The target is a PTS EIIB type-4 domain-containing protein from Vagococcus salmoninarum.

Target sequence: MGEVLFAEIDAREIEEQTLVEYAQSVGSQMIYIVDKELRENHLFQKELREGLKDYDIQLKVFTEVEIMEQWELDEFGEDEVFLLLTSIAATIYCVEEDLPIPFLSLGPMPLEDDKASLLATLRFADYKPE

Starting minibinder: SFNLYEYLKNMPPEELERLMKEFGLDDEDNENLEPFTEEDRQAILESLRGLQDVLDKGPGAYTDEELREIFARAGEVAMISALKIIASQ

Backbone model:
Amino acid sequence: MGEVLFAEIDAREIEEQTLVEYAQSVGSQMIYIVDKELRENHLFQKELREGLKDYDIQLKVFTEVEIMEQWELDEFGEDEVFLLLTSIAATIYCVEEDLPIPFLSLGPMPLEDDKASLLATLRFADYKPE
Amino acid sequence: SFNLYEYLKNMPPEELERLMKEFGLDDEDNENLEPFTEEDRQAILESLRGLQDVLDKGPGAYTDEELREIFARAGEVAMISALKIIASQ
């Protein structure tokens, strides 16, 4: 039975090195990405897979509807995955459809003013007293 | 590339115990220690909808205190979820 080892909401541009760091942080060799635009960008997916090959990390890309269909079909088979969600909306969909997410981390948000920096900083300030 | 789960897994045990007590997870009630309960799911949805509203309206539509409360709630929900998973292992 597969499982989500870790889920991260990260709206930044997807980069090979970031994916490597994510997979290594939880000891996974399987990354699932939920991102509608990447799902249709087959050239960029190919480039990412070529870069990940040296680290023996596999990549699957879904829309939020597709990943929930895959969960309902076979509970991700035997994959133990790092789940990357690139939007809050996609994450809400998955949680509403009962995807079991044991841990959810919130990365930088694509906000465009001074409050955006404050919001990103405040995410972790409340749990790490100085 | 901050990873909250990895940070908590590598935390000294006494610091982790202090965080568990801070969030009420110090084995007072075994039912509250299970990860991803229906209560957890609803808390996650509540916090994510709050964040999505900020994105939809823009942070300029909020006071600084409102933003702090919204993100503090999201941080609390994420922390409780992570601590429950670590405690269940």
């Amino acid at each position: 039975m597969g499982e989500v080892l870790f889920a991260e909401i990260d709206a930044r541009e997807i980069e090979e090195q970031t994916l490597v760091e994510y997979a290594q942080s939880v000891g996974s060799q399987m990354i699932y990405i939920v991102d509608k635009e990447l799902r249709e960008n087959h050239l960029f997916q190919k480039e990412l897979r070529e870069g990940l090959k040296d680290y023996d990390i596999q990549l699957k890309v879904f829309t939020e509807v597709e990943i929930m269909e895959q969960w309902e079909l076979d509970e991700f088979g035997e994959d133990e995955v790092f789940l990357l969600l690139t939007s809050i909306a996609a994450t809400i969909y998955c949680v509403e459809e009962d995807l079991p997410i044991p841990f959810l981390s919130l990365g930088p948000m694509p906000l465009e003013d001074d409050k955006a920096s404050l919001l990103a900083t405040l995410r972790f300030a409340d749990y790490k007293p100085e | 590339s901050f990873n909250l789960y990895e940070y908590l897994k590598n935390m000294p045990p006494e610091e982790l115990e202090r965080l568990m007590k801070e969030f009420g997870l110090d084995d007072e009630d075994n039912e509250n220690l299970e990860p991803f309960t229906e209560e957890d799911r609803q808390a996650i949805l509540e916090s994510l909808r709050g964040l999505q509203d900020v994105l939809d309206k823009g942070p300029g539509a909020y006071t600084d205190e409102e933003l702090r409360e919204i993100f503090a709630r999201a941080g609390e929900v994420a922390m409780i979820s992570a601590l429950k998973i670590i405690a269940s292992q």

All structures and outcomes here are computed predictions, untested in the lab.

What happens when the binder takes Arg68Gln and Gly75Gln, both in helix 4?

Result: The modelled interface improves, and this becomes the current lead. Position 68 only trades a faint touch on target Leu118 for one on Leu122. Gly75 has no stable partner, whereas Gln75 hydrogen-bonds to the target backbone at Leu122 and Arg123 and rests against Arg123 and Tyr127. That may explain the gain, though neither mutation is tested alone.

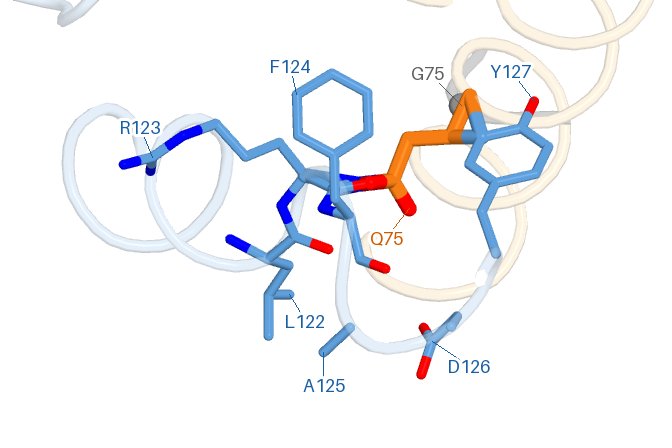
Gly75Gln near target Leu122, Arg123 and Tyr127, with the old residue gray, the new orange and the target blue. Throughout, dashed lines are the polar contacts of just the one model drawn; some don't hold up in repeat predictions, and the text doesn't count them.

How do Leu48Phe and Leu55Phe fare in helix 3?

Result: They are expected to hurt badly. Leu48 nestles among target Ile88, Thr91, Ile92 and Phe103, while Leu55 meets the target's Ile88 and Met109. With both rings in place, no reliable binding arrangement emerges, perhaps because they crowd this largely hydrophobic surface.

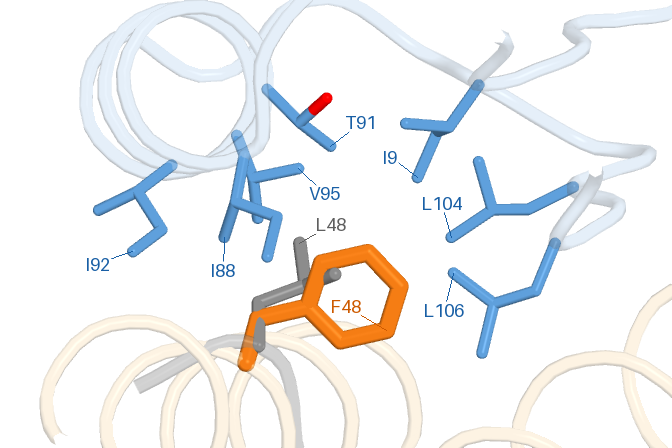
Leu48Phe among target Ile88, Thr91 and Ile92.

What about Tyr62Leu in a loop, with Glu76Asn in helix 4?

Result: The modelled interface deteriorates sharply. The original residues hydrogen-bond through their backbones to target Lys115 and Tyr127, respectively. The variant cannot be placed with confidence, which those backbone contacts alone do not explain.

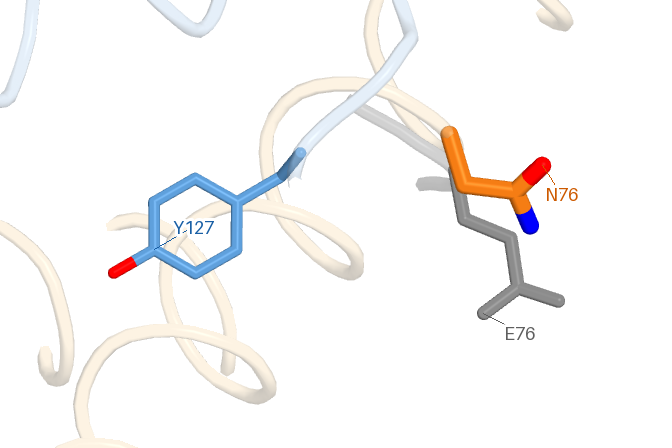
Glu76Asn beside target Tyr127.

What comes of Phe2Arg near the N-terminus and Ile85Tyr in helix 4?

Result: This step is expected to enhance affinity, and both mutations join the current lead. Arg2 only grazes target Phe124, where Phe2 sits snugly. Tyr85 keeps isoleucine's contact with target Pro102, adds Phe103 and hydrogen-bonds to Glu3, a plausible fit for a ring tipped with a hydroxyl. The binder also shifts, losing contacts with target Lys115.

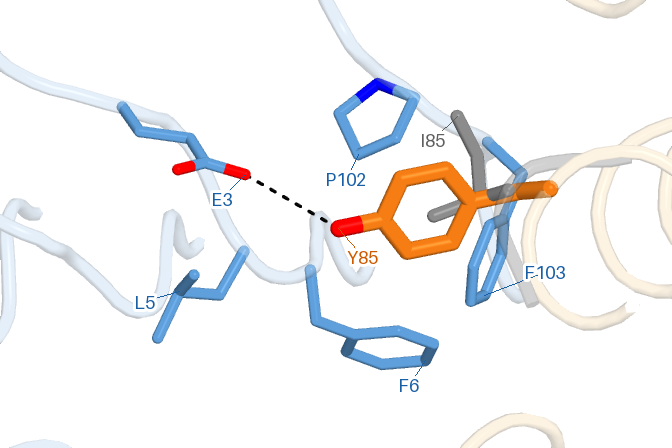
Ile85Tyr with target Glu3, Pro102 and Phe103.

What does Arg41Ala do in helix 3?

Result: It is expected to reduce affinity. Arg41 lies against target Val95, hydrogen-bonds to its backbone and forms a salt bridge with Asp98. Short, uncharged alanine merely brushes Val95, and contacts gained as the binder moves apparently fail to compensate.

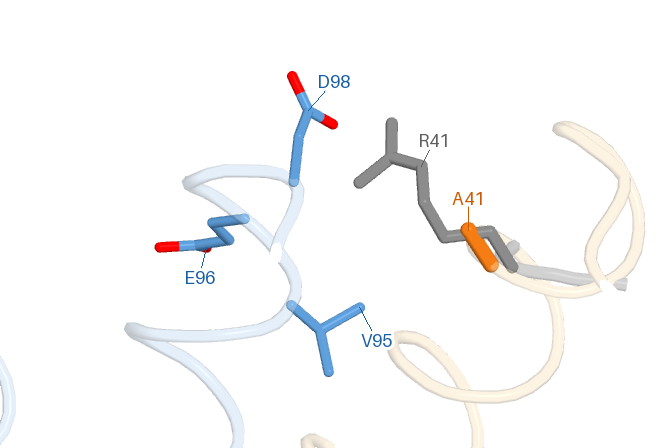
Arg41Ala near target Val95, Glu96 and Asp98.

How does the loop mutation Phe36Tyr play out?

Result: Predicted binding is about the same, so the current lead stays. Phe36 touches target Pro102, while tyrosine meets Pro100 and Ile101 and hydrogen-bonds to the Leu99 backbone. In the shifted complex, binder Gln52 loses target Ile88, possibly offsetting the gains.

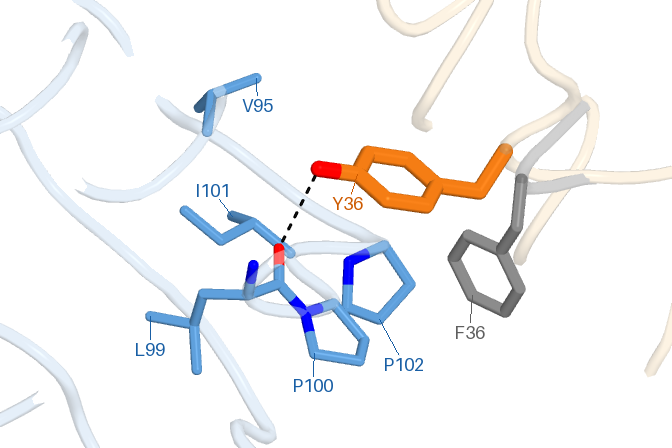
Phe36Tyr alongside target Leu99 through Pro102.

What if helix 3 carries Arg41Leu and Ile44Tyr?

Result: A large loss of affinity is expected. Leucine gives up arginine's salt bridge to target Asp98 and hydrogen bond to Val95. Position 44 leaves target Val95 for Leu104, bonding to its backbone, and the repositioned binder loses contacts with target Ser25, Val26 and Ile88.

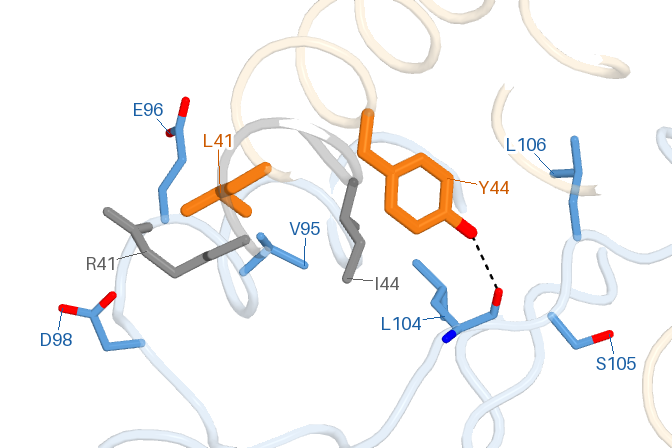
Arg41Leu and Ile44Tyr with target Val95, Asp98 and Leu104.

What is the effect of Phe71Trp in helix 4?

Result: The modelled interface holds roughly level, and the mutation is not kept. The larger ring exchanges target Met109 for Leu118 as the binder shifts, which looks like a trade of one hydrophobic contact for another.

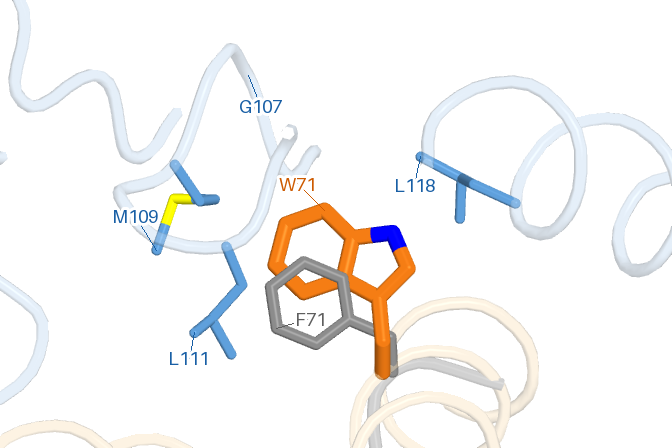
Phe71Trp near target Met109 and Leu118, with the old binder overlaid on the new pose.

And Ser81Pro, further along that helix?

Result: It is expected to make little difference, so serine stays. Both residues only skim target Pro102, and contacts elsewhere come and go. Proline often disrupts helices, but no net penalty shows here.

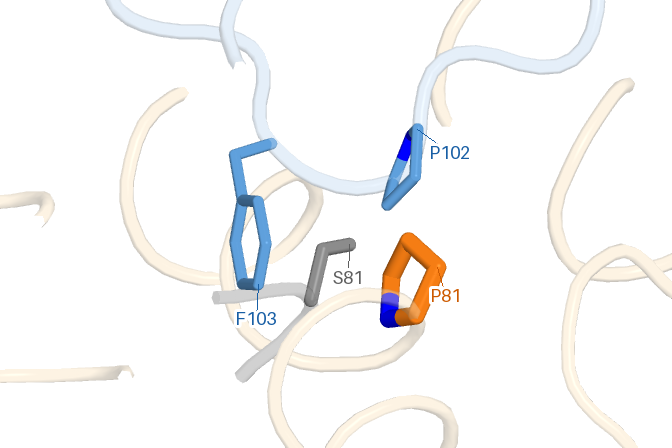
Ser81Pro beside target Pro102 and Phe103.

How does the binder respond to Leu48Lys in helix 3 and Tyr85Asn in helix 4?

Result: The modelled interface deteriorates severely, leaving no trustworthy placement. Lysine would bring a charge to leucine's spot among target Ile88, Thr91 and Ile92, while asparagine lacks the ring that covers Pro102 and Phe103. Either could be responsible.

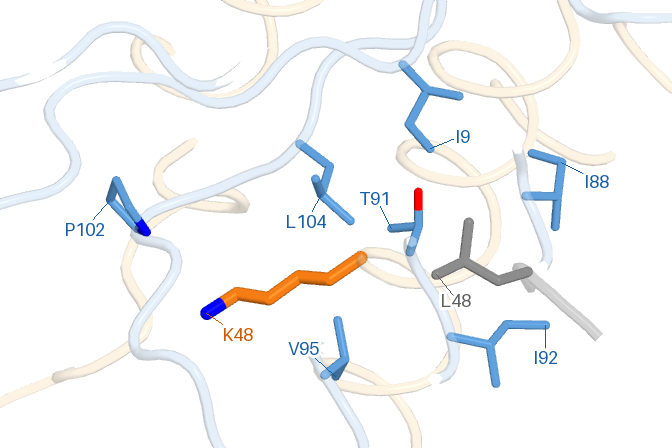
Leu48Lys overlaid on the earlier pose, among target Ile88, Thr91 and Ile92.

What about Leu45Tyr and Tyr85Val, in the same two helices?

Result: The pair is expected to hurt. Tyr45 gains a hydrogen bond to target Glu96 but loses leucine's contact with Val95, and binder Arg49 loses its salt bridge to Glu96. Val85 retains target Phe103 but lets go of Glu3 and Pro102.

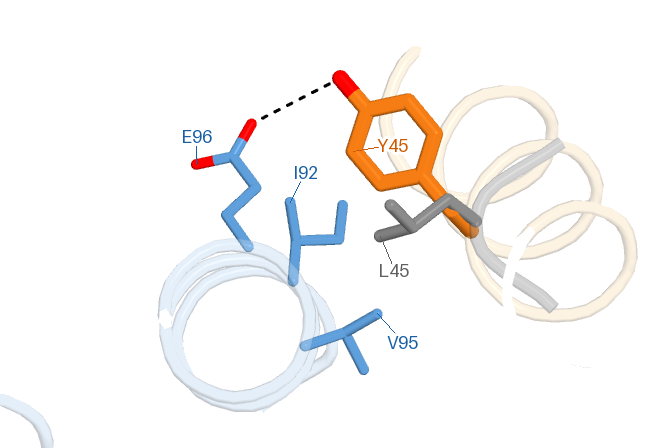
Leu45Tyr with target Ile92, Val95 and Glu96.

Where do Arg41Trp in helix 3 and Phe71Ile in helix 4 take the design?

Result: Predicted affinity falls steeply. Trp41 leans on target Val95 and Ile101 but cannot form arginine's salt bridge. Position 71 moves from target Met109 to Leu118, Leu119 and Thr121, and the binder's N-terminal contacts rearrange. The lost charge probably contributes, given the alanine result.

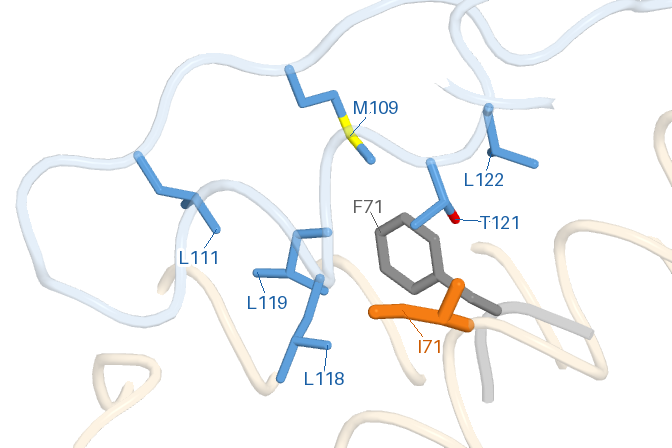
Phe71Ile near target Met109, Leu118, Leu119 and Thr121.

What follows from Leu55Phe in helix 3 with Tyr85Leu in helix 4?

Result: The modelled interface deteriorates. Phe55 keeps target Ile88 and Leu111 and adds Met109. Leu85, like valine, holds target Phe103 without Glu3 or Pro102. This suggests tyrosine matters, although it is never replaced alone.

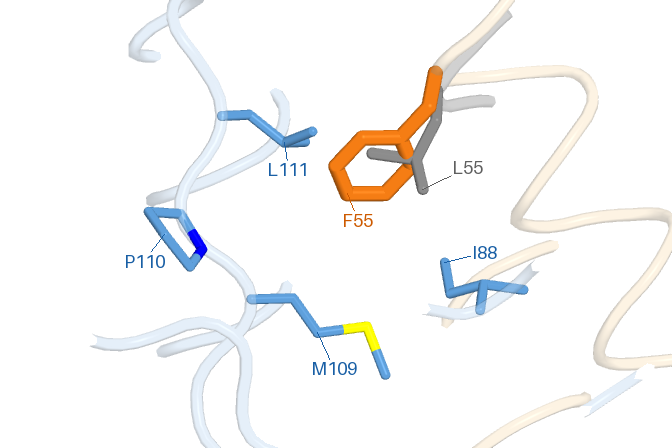
Leu55Phe among target Ile88, Met109 and Leu111.

How does Ile44Gln fare in helix 3?

Result: It is expected to help and joins the current lead. Glutamine preserves isoleucine's contact with target Val95 and adds a hydrogen bond to the Ile101 backbone. Its flexible stem and amide tip seem to suit a spot offering both nonpolar and polar partners. As the binder shifts, its Asp64 regains a salt bridge with target Lys115.

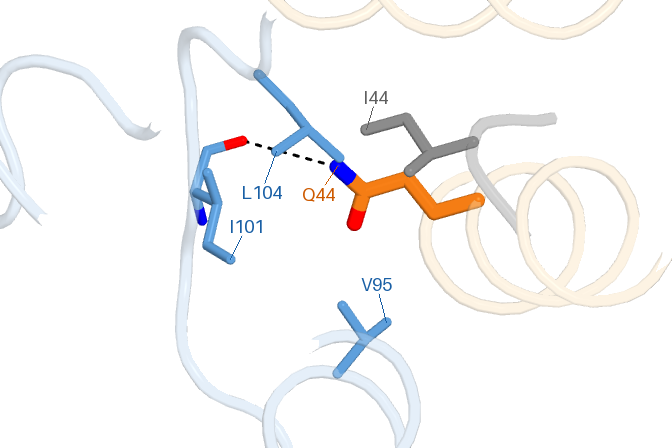
Ile44Gln with target Val95, Ile101 and Leu104.

What happens with Asn3Gln near the N-terminus and Leu48Asn in helix 3?

Result: They are expected to reduce affinity greatly, and no dependable complex emerges. Asn3 touches target Phe6 and hydrogen-bonds to Ser25, a fit that a longer side chain may upset. Polar Asn48 is probably a poor substitute for leucine against target Ile88, Ile92 and Leu104.

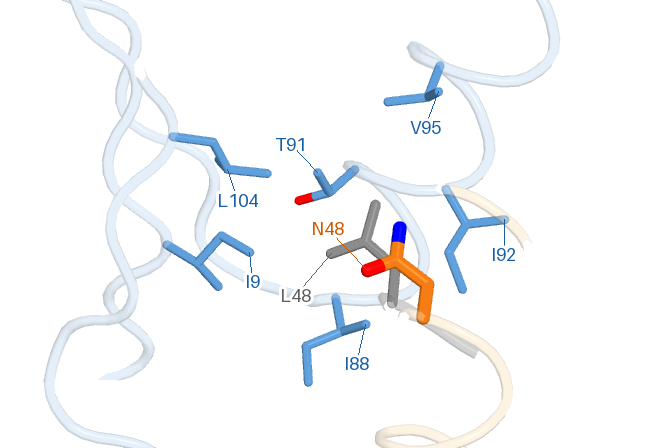
Leu48Asn overlaid on the earlier pose, near target Ile88, Ile92 and Leu104.

What does Phe23Leu do in helix 2?

Result: This step is expected to hurt. Phe23 rests against target Tyr127, whereas leucine finds no lasting contact, suggesting that the ring's reach matters.

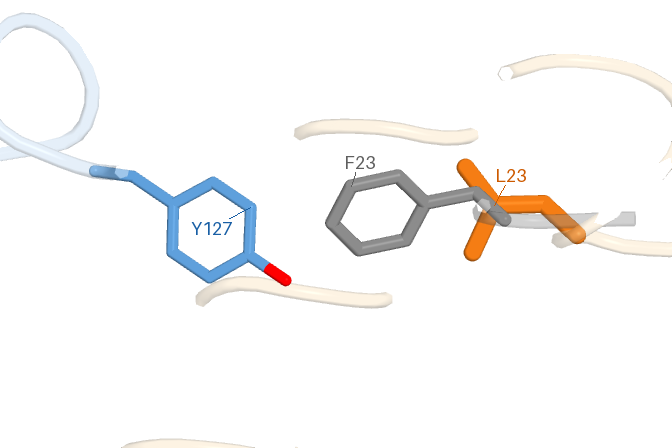
Phe23Leu beside target Tyr127.

How about Ile86Leu in helix 4?

Result: Predicted affinity is essentially unchanged, and the current lead stands. Both isomers contact target Phe103, which seems to accept either shape.

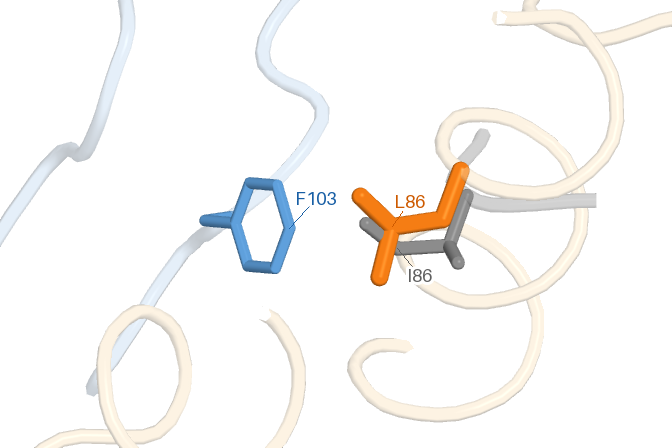
Ile86Leu beside target Phe103.

What comes of Leu16Ala in helix 2 and Ala74Val in helix 4?

Result: The modelled interface is about as good as before, so neither is adopted. Position 16 has no stable target partner either way. Val74 reaches target Leu106, which alanine does not, but losses elsewhere, including binder Leu48's contact with target Ile88, may cancel the benefit.

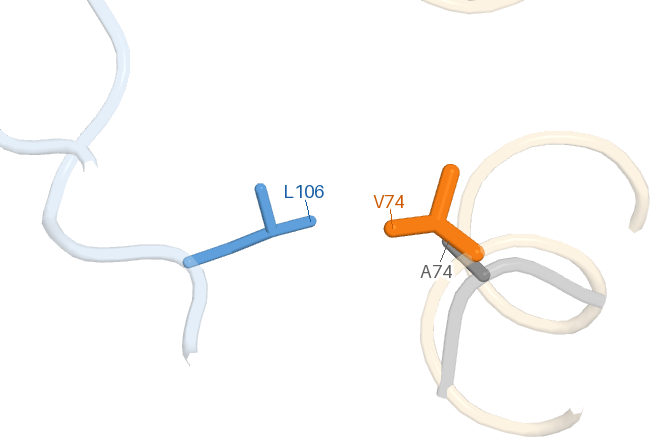
Ala74Val beside target Leu106.

The best design overall carries Phe2Arg, Ile44Gln, Arg68Gln, Gly75Gln and Ile85Tyr. Its interface is confidently modelled and predicted to be far better than the starting one.

Final sequence: SRNLYEYLKNMPPEELERLMKEFGLDDEDNENLEPFTEEDRQAQLESLRGLQDVLDKGPGAYTDEELQEIFARAQEVAMISALKYIASQ

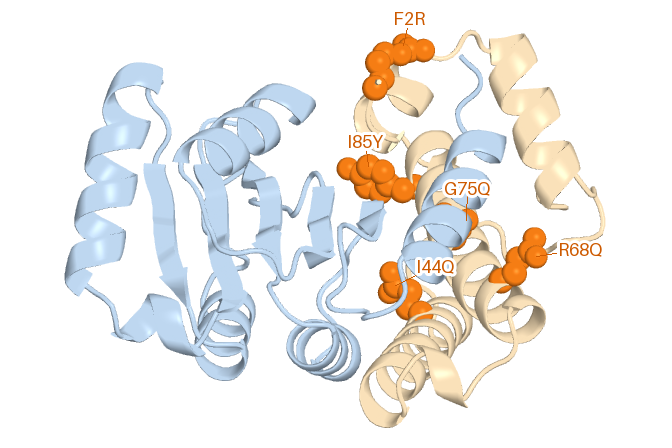
The final complex, with the target pale blue, the binder pale orange and mutated side chains as orange spheres.

For this target, the predictions favor an aliphatic face on binder helix 3, with leucines 45, 48 and 55 covering the target's Ile88, Ile92 and Val95 patch. At its edge, they favor arginine at 41 near target Asp98 and glutamine at 44 to reach the target backbone. Phenylalanine suits position 23, against target Tyr127. On the evidence of paired mutations, they also favor a backbone-bonding glutamine at 75 and a tyrosine at 85 spanning target Glu3, Pro102 and Phe103.

The predictions argue against removing binder Arg41 or shrinking Phe23. They also discourage replacing Tyr85 with smaller residues or making position 48 aromatic, charged or polar, though those changes always come with a second mutation. Extra contacts alone promise little, since a gain at one position often comes with a loss at another.